# Minibinder design against a NifB/NifX family protein

A methionine in a loop, next to an exposed β-strand, marked the binding site on this target, a bacterial NifB/NifX family molybdenum-iron cluster-binding protein. All structures and binding outcomes here were predicted by computer, not measured.

Target sequence: MKIAIPVNDMREEAEVCVSFGRAPYFLIYDTNSKEVVFSRNKAAEAQGGAGIKSAQAIVDEKAKVLLTVRCGQNAAEVFNAAEVKVYKTTKVTAKENIEAFEKGELALMTQFHAGFHGKA

Starting binder, 83 residues: SEGYLEEEEDDDGDLEPRFIRRPDGTWRVEVERPSPNDPIPQEVLRKYQEKVRNASPEEAMRIGRELVREYKRRRREAARRAQ

A model of the two together, with the target as the first chain:
């Protein structure tokens, strides 16, 4: 499967970008090949709608999992429709968060919409 | 709807290199969304893969940009031949 993470650069110790929609790159980790793809996030340059456009770009990469610091409601709707699961990061680097995710240490984000989804 | 059948002409206007880091720390590079009839011969791609393999991230970006320029040039030549 493929895991997506917004990152600040292409270095081996690339750090998670806290601004998901404005991240300069997405890191896409393939758990089968163990390869890491770096893809420029063109949506970061958008005048508006960067969160939704960034979410669409991640869906187009065929990621099933996103690791991020936070995720807005509009992006979450895109991910929910595409069955992309979003987990909250707890470490500084993408690599550390991938390791934490594989150990089952990251929490699934389930409360993106005000109150309604949290009740269900 | 025919939107999904459009030729991927966007390849010329907005091509991005993709940078793949292997588990051993080496790089390879691809052209994002190449057409099914990729105009770049494999021996040319292999040359760029050799150049990028042990590059720094900054060098990998420069090499990826060269590859995209070579791809655009060859794609333009192929379009001329089809005329």
């Amino acid at each position: 499967m493929k895991i997506a993470i917004p990152v600040n650069d292409m270095r081996e110790e690339a750090e998670v970008c806290v601004s998901f929609g404005r991240a300069p790159y997405f890191l896409i980790y393939d758990t089968n090949s163990k390869e890491v793809v770096f893809s420029r996030n063109k949506a970061a340059e958008a005048q508006g709608g960067a969160g939704i456009k960034s979410a669409q770009a991640i869906v187009d990469e065929k990621a099933k999992v996103l690791l991020t610091v936070r995720c807005g409601q509009n992006a979450a709707e895109v991910f929910n429709a595409a069955e992309v699961k979003v987990y909250k990061t707890t470490k500084v680097t993408a690599k550390e968060n991938i390791e934490a995710f594989e150990k089952g240490e990251l929490a699934l984000m389930t409360q993106f919409h005000a109150g309604f989804h949290g009740k269900a | 709807s025919e939107g999904y059948l459009e030729e991927e002409e966007d390849d010329d206007g907005d091509l991005e290199p993709r940078f793949i880091r292997r588990p051993d720390g080496t790089w390879r590079v691809e052209v994002e969304r190449p057409s099914p009839n990729d105009p770049i011969p494999q021996e040319v791609l292999r040359k760029y893969q050799e150049k990028v393999r042990n590059a720094s991230p900054e060098e990998a970006m420069r090499i990826g940009r060269e590859l995209v320029r070579e791809y655009k040039r060859r794609r333009r030549e192929a379009a001329r031949r089809a005329q």

The binder's first strand paired with the target's through backbone hydrogen bonds, from Phe19 to target Phe38 and from Arg21 to target Val36. Binder Phe19, Trp27 and Met61 surrounded target Met10, with salt bridges nearby. Each mutant carried two replacements in the binder and was compared with the best design so far, initially this one.

1. Swapping in Arg21→Ile and Met61→Arg left predicted binding about the same. On the first strand, Ile21 gave up the salt bridge to target Glu12 but lay against that residue and Phe38, keeping its backbone bond. On the second helix, Arg61 still touched target Met10 and added a salt bridge to Asp9. Gains and losses may have cancelled, and neither replacement was kept.

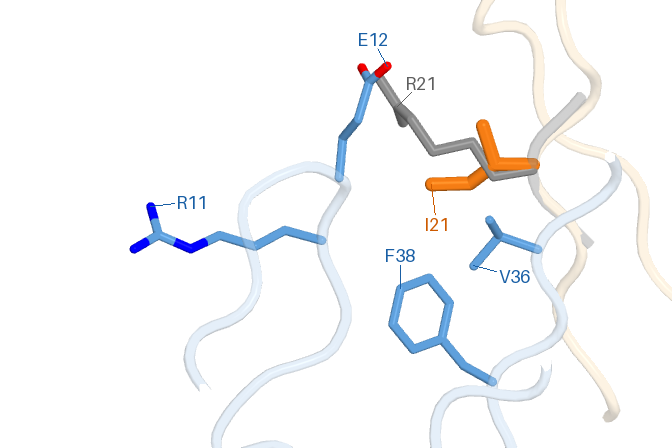
Arg21→Ile near target Arg11, Glu12, Val36 and Phe38, with the old side chain gray, the new one orange and target residues blue. These views use one predicted model apiece and draw its polar contacts as dashes; the description keeps to bonds found in a majority of the models.

2. Ile20→Phe with Arg28→Asn made predicted binding far weaker. Ile20 had rested on target Glu35 and Val37, while Arg28, on the second strand, had formed a salt bridge with Glu35. The mutant could not be placed reliably. An aromatic ring may have fitted poorly, and asparagine lacked the charge for the bridge.

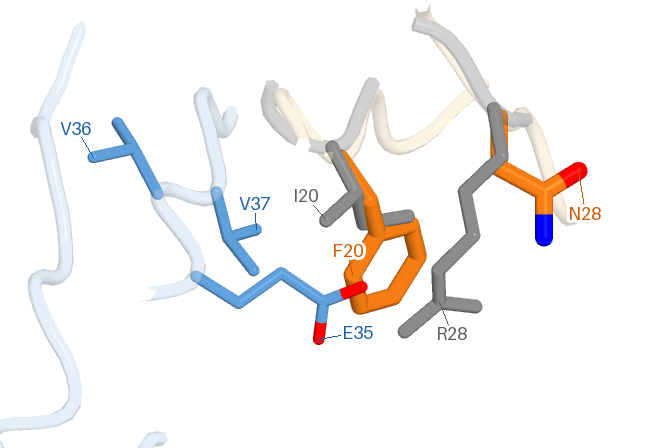
Ile20→Phe and Arg28→Asn with target Glu35, Val36 and Val37.

3. The Ile20→Tyr and Pro23→Trp replacements greatly reduced predicted affinity. Pro23, in the loop after the first strand, had leaned on target Lys34. No dependable binding arrangement emerged, perhaps because two large rings were hard to accommodate along the paired strands.

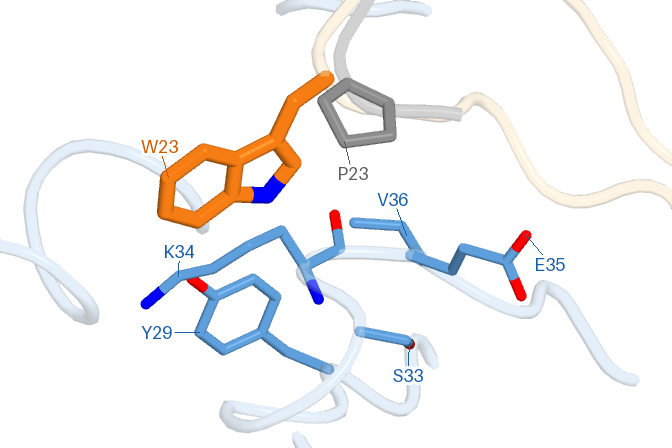
Pro23→Trp, laid onto the earlier design's pose, with target Tyr29, Ser33, Lys34, Glu35 and Val36.

4. Arg28→Gln and Met61→Leu yielded a binder predicted to grip less firmly than the best design so far. Leu61 preserved the contact with target Met10, whereas neutral Gln28 only grazed Glu35. The lost salt bridge was the likelier cause, though it was not tested alone.

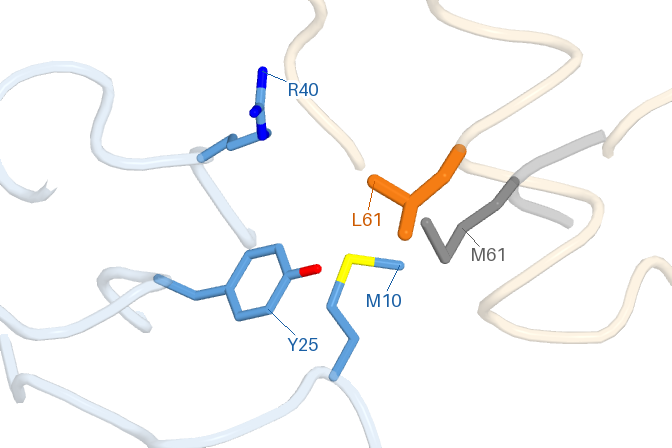
Met61→Leu with target Met10, Tyr25 and Arg40.

5. In predicted binding, the mutant with Ile20→Val and Met61→Glu was improved. Valine, smaller but still β-branched and suited to a strand, covered target Glu35 and Val37 as isoleucine had. Binder Glu61 hydrogen-bonded to target Tyr25, using a carboxylate well suited to a phenolic hydroxyl. Either could have helped, and both were carried forward as the best design so far.

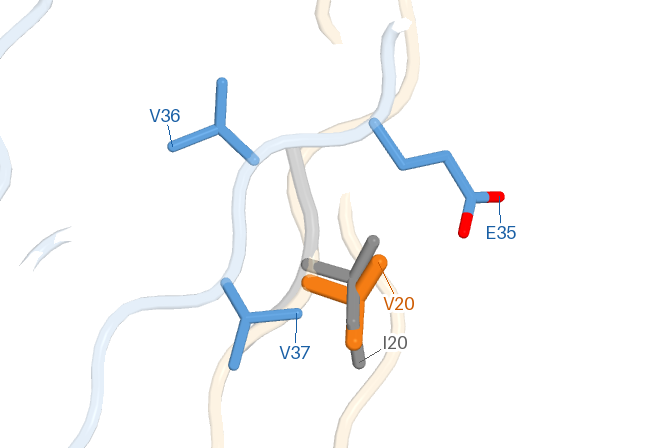
Ile20→Val with target Glu35, Val36 and Val37.

6. Swapping in Val20→Gln and Arg21→Tyr left a far weaker binder in the prediction, with no trustworthy placement. Besides its salt bridge, Arg21 had by now been lying against target Glu12 and Phe38 and hydrogen-bonding to the Arg11 backbone. Tyrosine could not supply the charge, and polar glutamine probably suited target Val37 less well than valine.

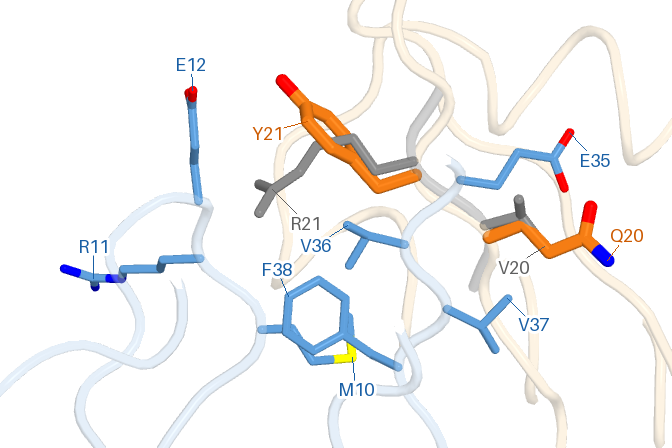
Arg21→Tyr and Val20→Gln with target Met10, Arg11, Glu12 and Glu35 through Phe38.

7. Arg22→Glu with Pro57→Gln made modelled binding far weaker and left the binder's position uncertain. Arg22 had only brushed target Glu35, but a glutamate there may have been repelled. Pro57, on the second helix, had fitted against target Met10 and Arg11, a contact that flexible glutamine might not have reproduced.

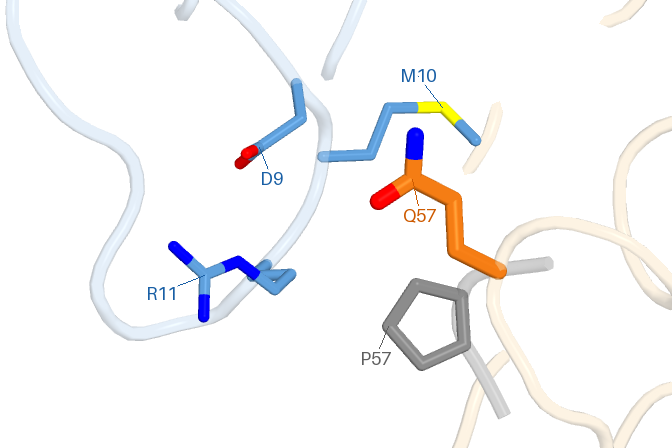
Pro57→Gln with target Asp9, Met10 and Arg11.

8. The Val20→Glu and Glu61→Arg replacements sharply reduced predicted affinity, and no credible complex formed. Val20 had sat on target Glu35 and Val37, and binder Glu61 had bonded to Tyr25. Since mutant 1 had tolerated Arg61, suspicion fell mainly on Glu20, an acid facing another acid and a hydrophobic side chain.

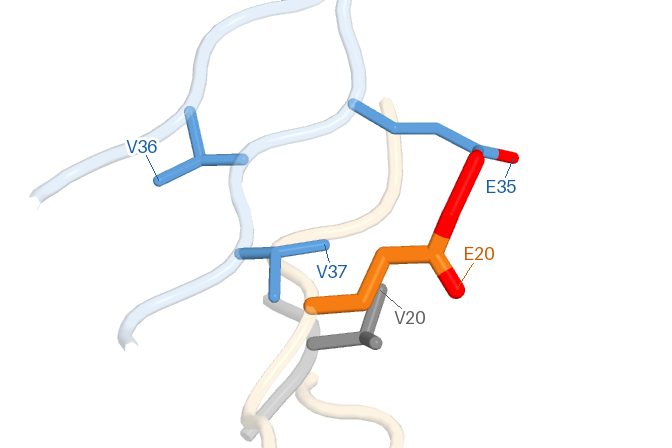
Val20→Glu with target Glu35, Val36 and Val37.

9. Arg21→Ala and Ala60→Glu yielded a binder expected to hold far less firmly, with no well-defined fit. Alanine was presumably too short to replace arginine's contacts with target Glu12 and Phe38. Helix residue Ala60 had skimmed target Met10, so its replacement also put a charge near a hydrophobic group.

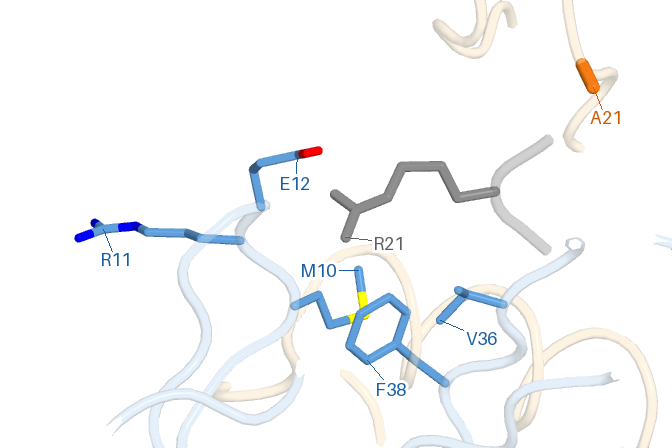
Arg21→Ala, laid onto the earlier design's pose, with target Met10, Arg11, Glu12, Val36 and Phe38.

10. Binding-wise, the mutant with Phe19→Tyr and Pro34→Ala was predicted to be improved. Tyr19 kept the contact with target Met10 and the backbone bond to Phe38, and now also nestled against Phe38. Binder Glu16 gained a salt bridge to target Lys42. Loop position 34 had no lasting target contact with either residue, making tyrosine the more visible explanation, although an indirect effect remained possible. This became the best design so far.

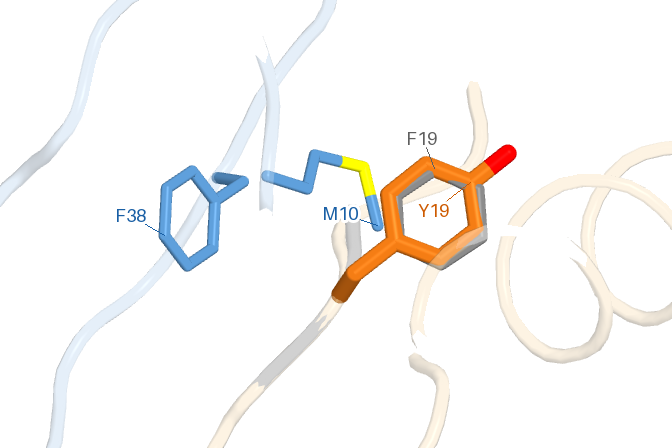
Phe19→Tyr with target Met10 and Phe38.

11. Swapping in Tyr19→Phe and Glu61→Arg left the binder weaker in the model. Phe19 lost the extra contact with target Phe38. Arg61 stayed against target Met10 but traded the Tyr25 contact and hydrogen bond for a salt bridge to Asp9. That bridge and another, from binder Glu16 to target Arg40, apparently did not compensate.

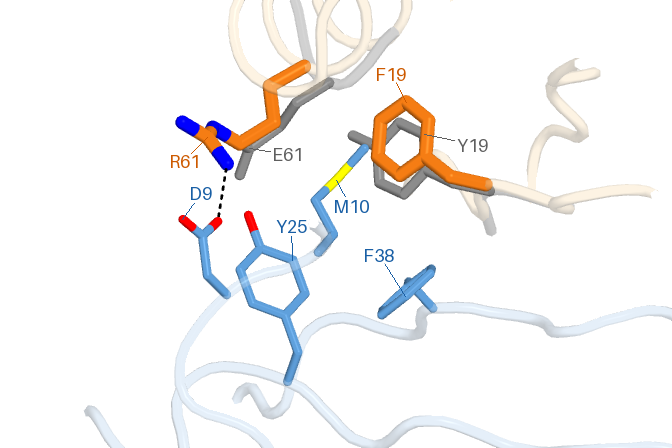
Tyr19→Phe and Glu61→Arg with target Asp9, Met10, Tyr25 and Phe38.

12. Arg18→Asp with Pro57→Gly made predicted binding much weaker. On the first strand, Asp18 still touched target Val37 and gained a hydrogen bond to Ser39, but the salt bridge with target Glu61 became a meeting of like charges. Gly57 hardly reached target Met10 and lost Arg11, while binder Tyr19 lost its side contact with target Phe38. Both replacements plausibly contributed.

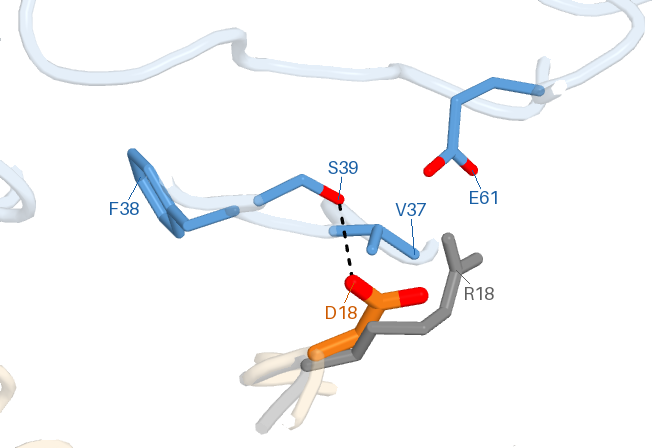
Arg18→Asp with target Val37, Phe38, Ser39 and Glu61.

13. The Arg21→Gln and Glu58→Asn replacements greatly lowered computed affinity. Gln21 retained only the backbone bond to target Val36, losing Glu12 and Phe38. Helix residue 58 lost a faint contact with target Arg11, and the bridge from binder Glu16 to target Lys42 disappeared. Strand pairing alone seemed insufficient at position 21.

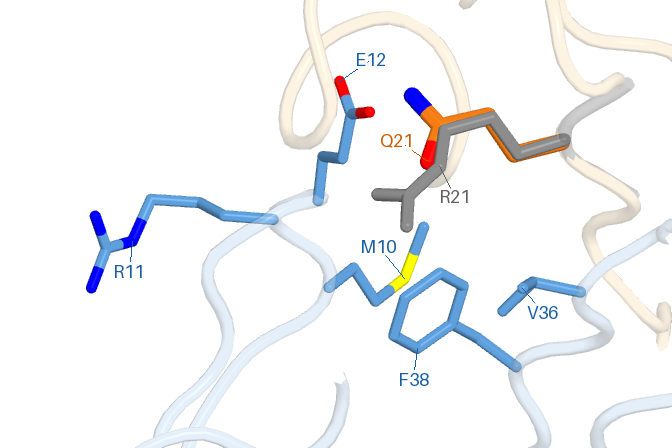
Arg21→Gln with target Met10, Arg11, Glu12, Val36 and Phe38.

14. Tyr19→Phe and Val20→Arg yielded a binder with a looser predicted grip. Phe19 again lost the extra contact with target Phe38. Arg20 lay across target Glu35 and Val37, showing that a long side chain could fit there. It formed a salt bridge with Glu35, but binder Arg28 lost its own, so the bridge merely changed hands.

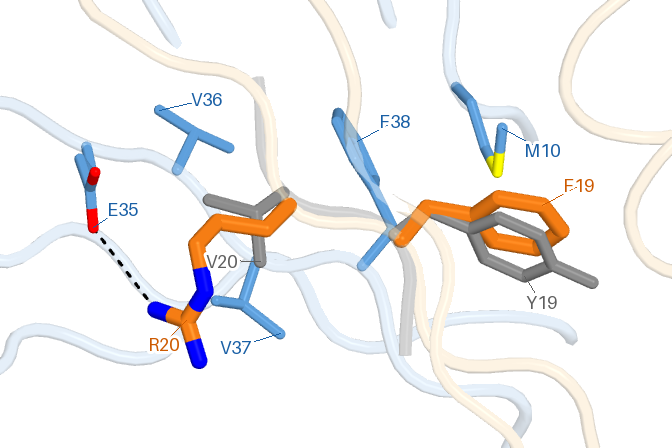
Tyr19→Phe and Val20→Arg with target Met10 and Glu35 through Phe38.

15. In predicted binding, the mutant with Pro17→Thr and Tyr19→Phe was severely impaired. Pro17, on the first strand, had lightly touched target Phe38 and Ser39, and threonine lightly touched Phe38 and Arg40. Phe19 showed the same loss as before. These contacts did not explain so large a drop.

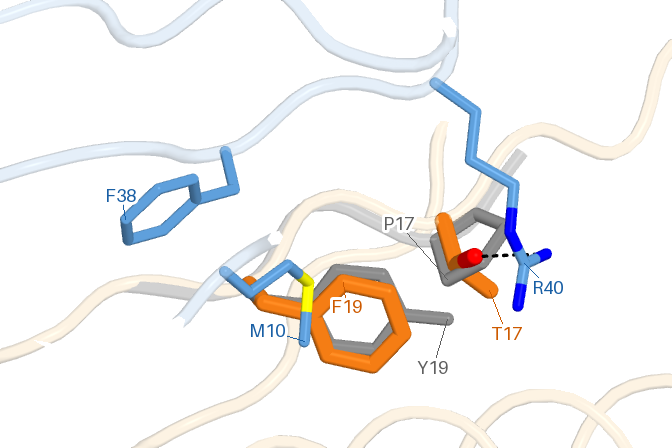
Tyr19→Phe and Pro17→Thr with target Met10, Phe38 and Arg40.

16. Swapping in Glu16→Asp and Arg22→Ile left a much weaker predicted binder. At opposite ends of the first strand, Asp16 kept the contact and salt bridge with target Lys42, and Ile22 grazed Glu35 as arginine had. The unchanged contacts offered no explanation.

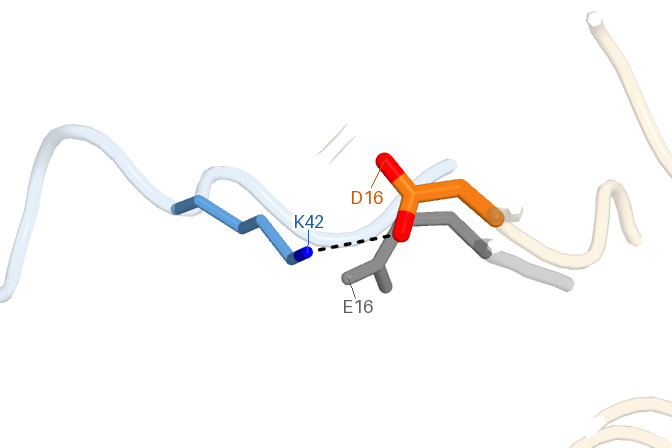
Glu16→Asp with target Lys42.

17. Arg18→Val with Arg21→Lys made predicted binding weaker. Val18 lost the salt bridge to target Glu61 and scarcely reached Val37 and Phe38. Lys21 preserved the Glu12 salt bridge and the Val36 backbone bond, but no longer lay against Glu12 and Phe38, suggesting that arginine had offered more than charge.

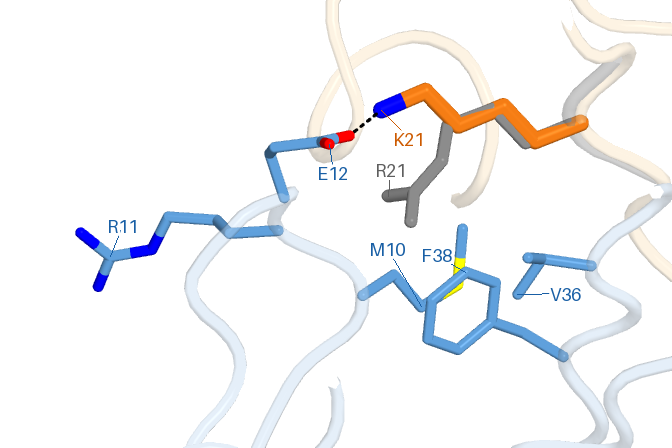
Arg21→Lys with target Met10, Arg11, Glu12, Val36 and Phe38.

The best design overall was mutant 10, carrying Phe19→Tyr, Ile20→Val, Pro34→Ala and Met61→Glu. It was predicted to bind far better than the starting design, with a confidently modelled interface.

Final sequence: SEGYLEEEEDDDGDLEPRYVRRPDGTWRVEVERASPNDPIPQEVLRKYQEKVRNASPEEAERIGRELVREYKRRRREAARRAQ

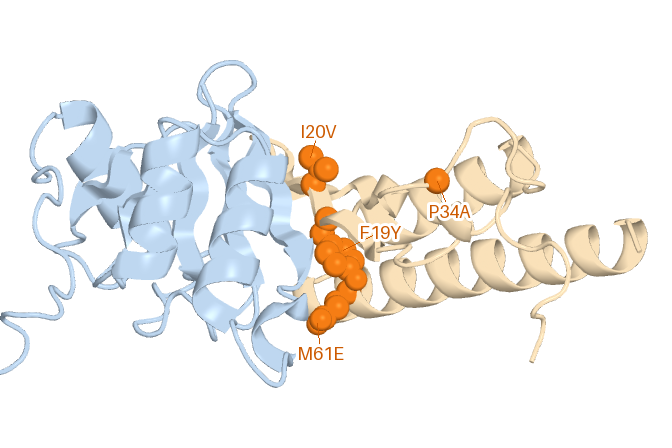
The final complex, with the target pale blue, the binder pale orange and side chains that differ from the start as orange spheres.

The predictions favored a binder strand paired with target Val36 and Phe38, with side chains matched to the surface around it. Because replacements came in pairs, individual preferences remained inferences. Binder position 19 did best as tyrosine, touching target Met10 and Phe38. Position 20 favored a β-branched hydrophobic residue over target Glu35 and Val37. Position 21 favored a side chain lying against target Glu12 and Phe38, usually arginine, though isoleucine was tolerated once. Binder Trp27, Pro57 and Glu61 completed the enclosure of target Met10, with the glutamate also bonding to Tyr25.

Around this core, the predictions favored complementary charges: binder Arg18 with target Glu61, binder Arg28 with target Glu35, and binder Asp14 and Glu16 with target Lys42. They argued against acids at binder positions 18, 20 and 22, aromatic rings or glutamine at 20, and alanine, glutamine or tyrosine at 21. Every mutant that altered binder Pro17, Arg22, Pro23 or Pro57 fared far worse, so even lightly touching residues appeared best left in place.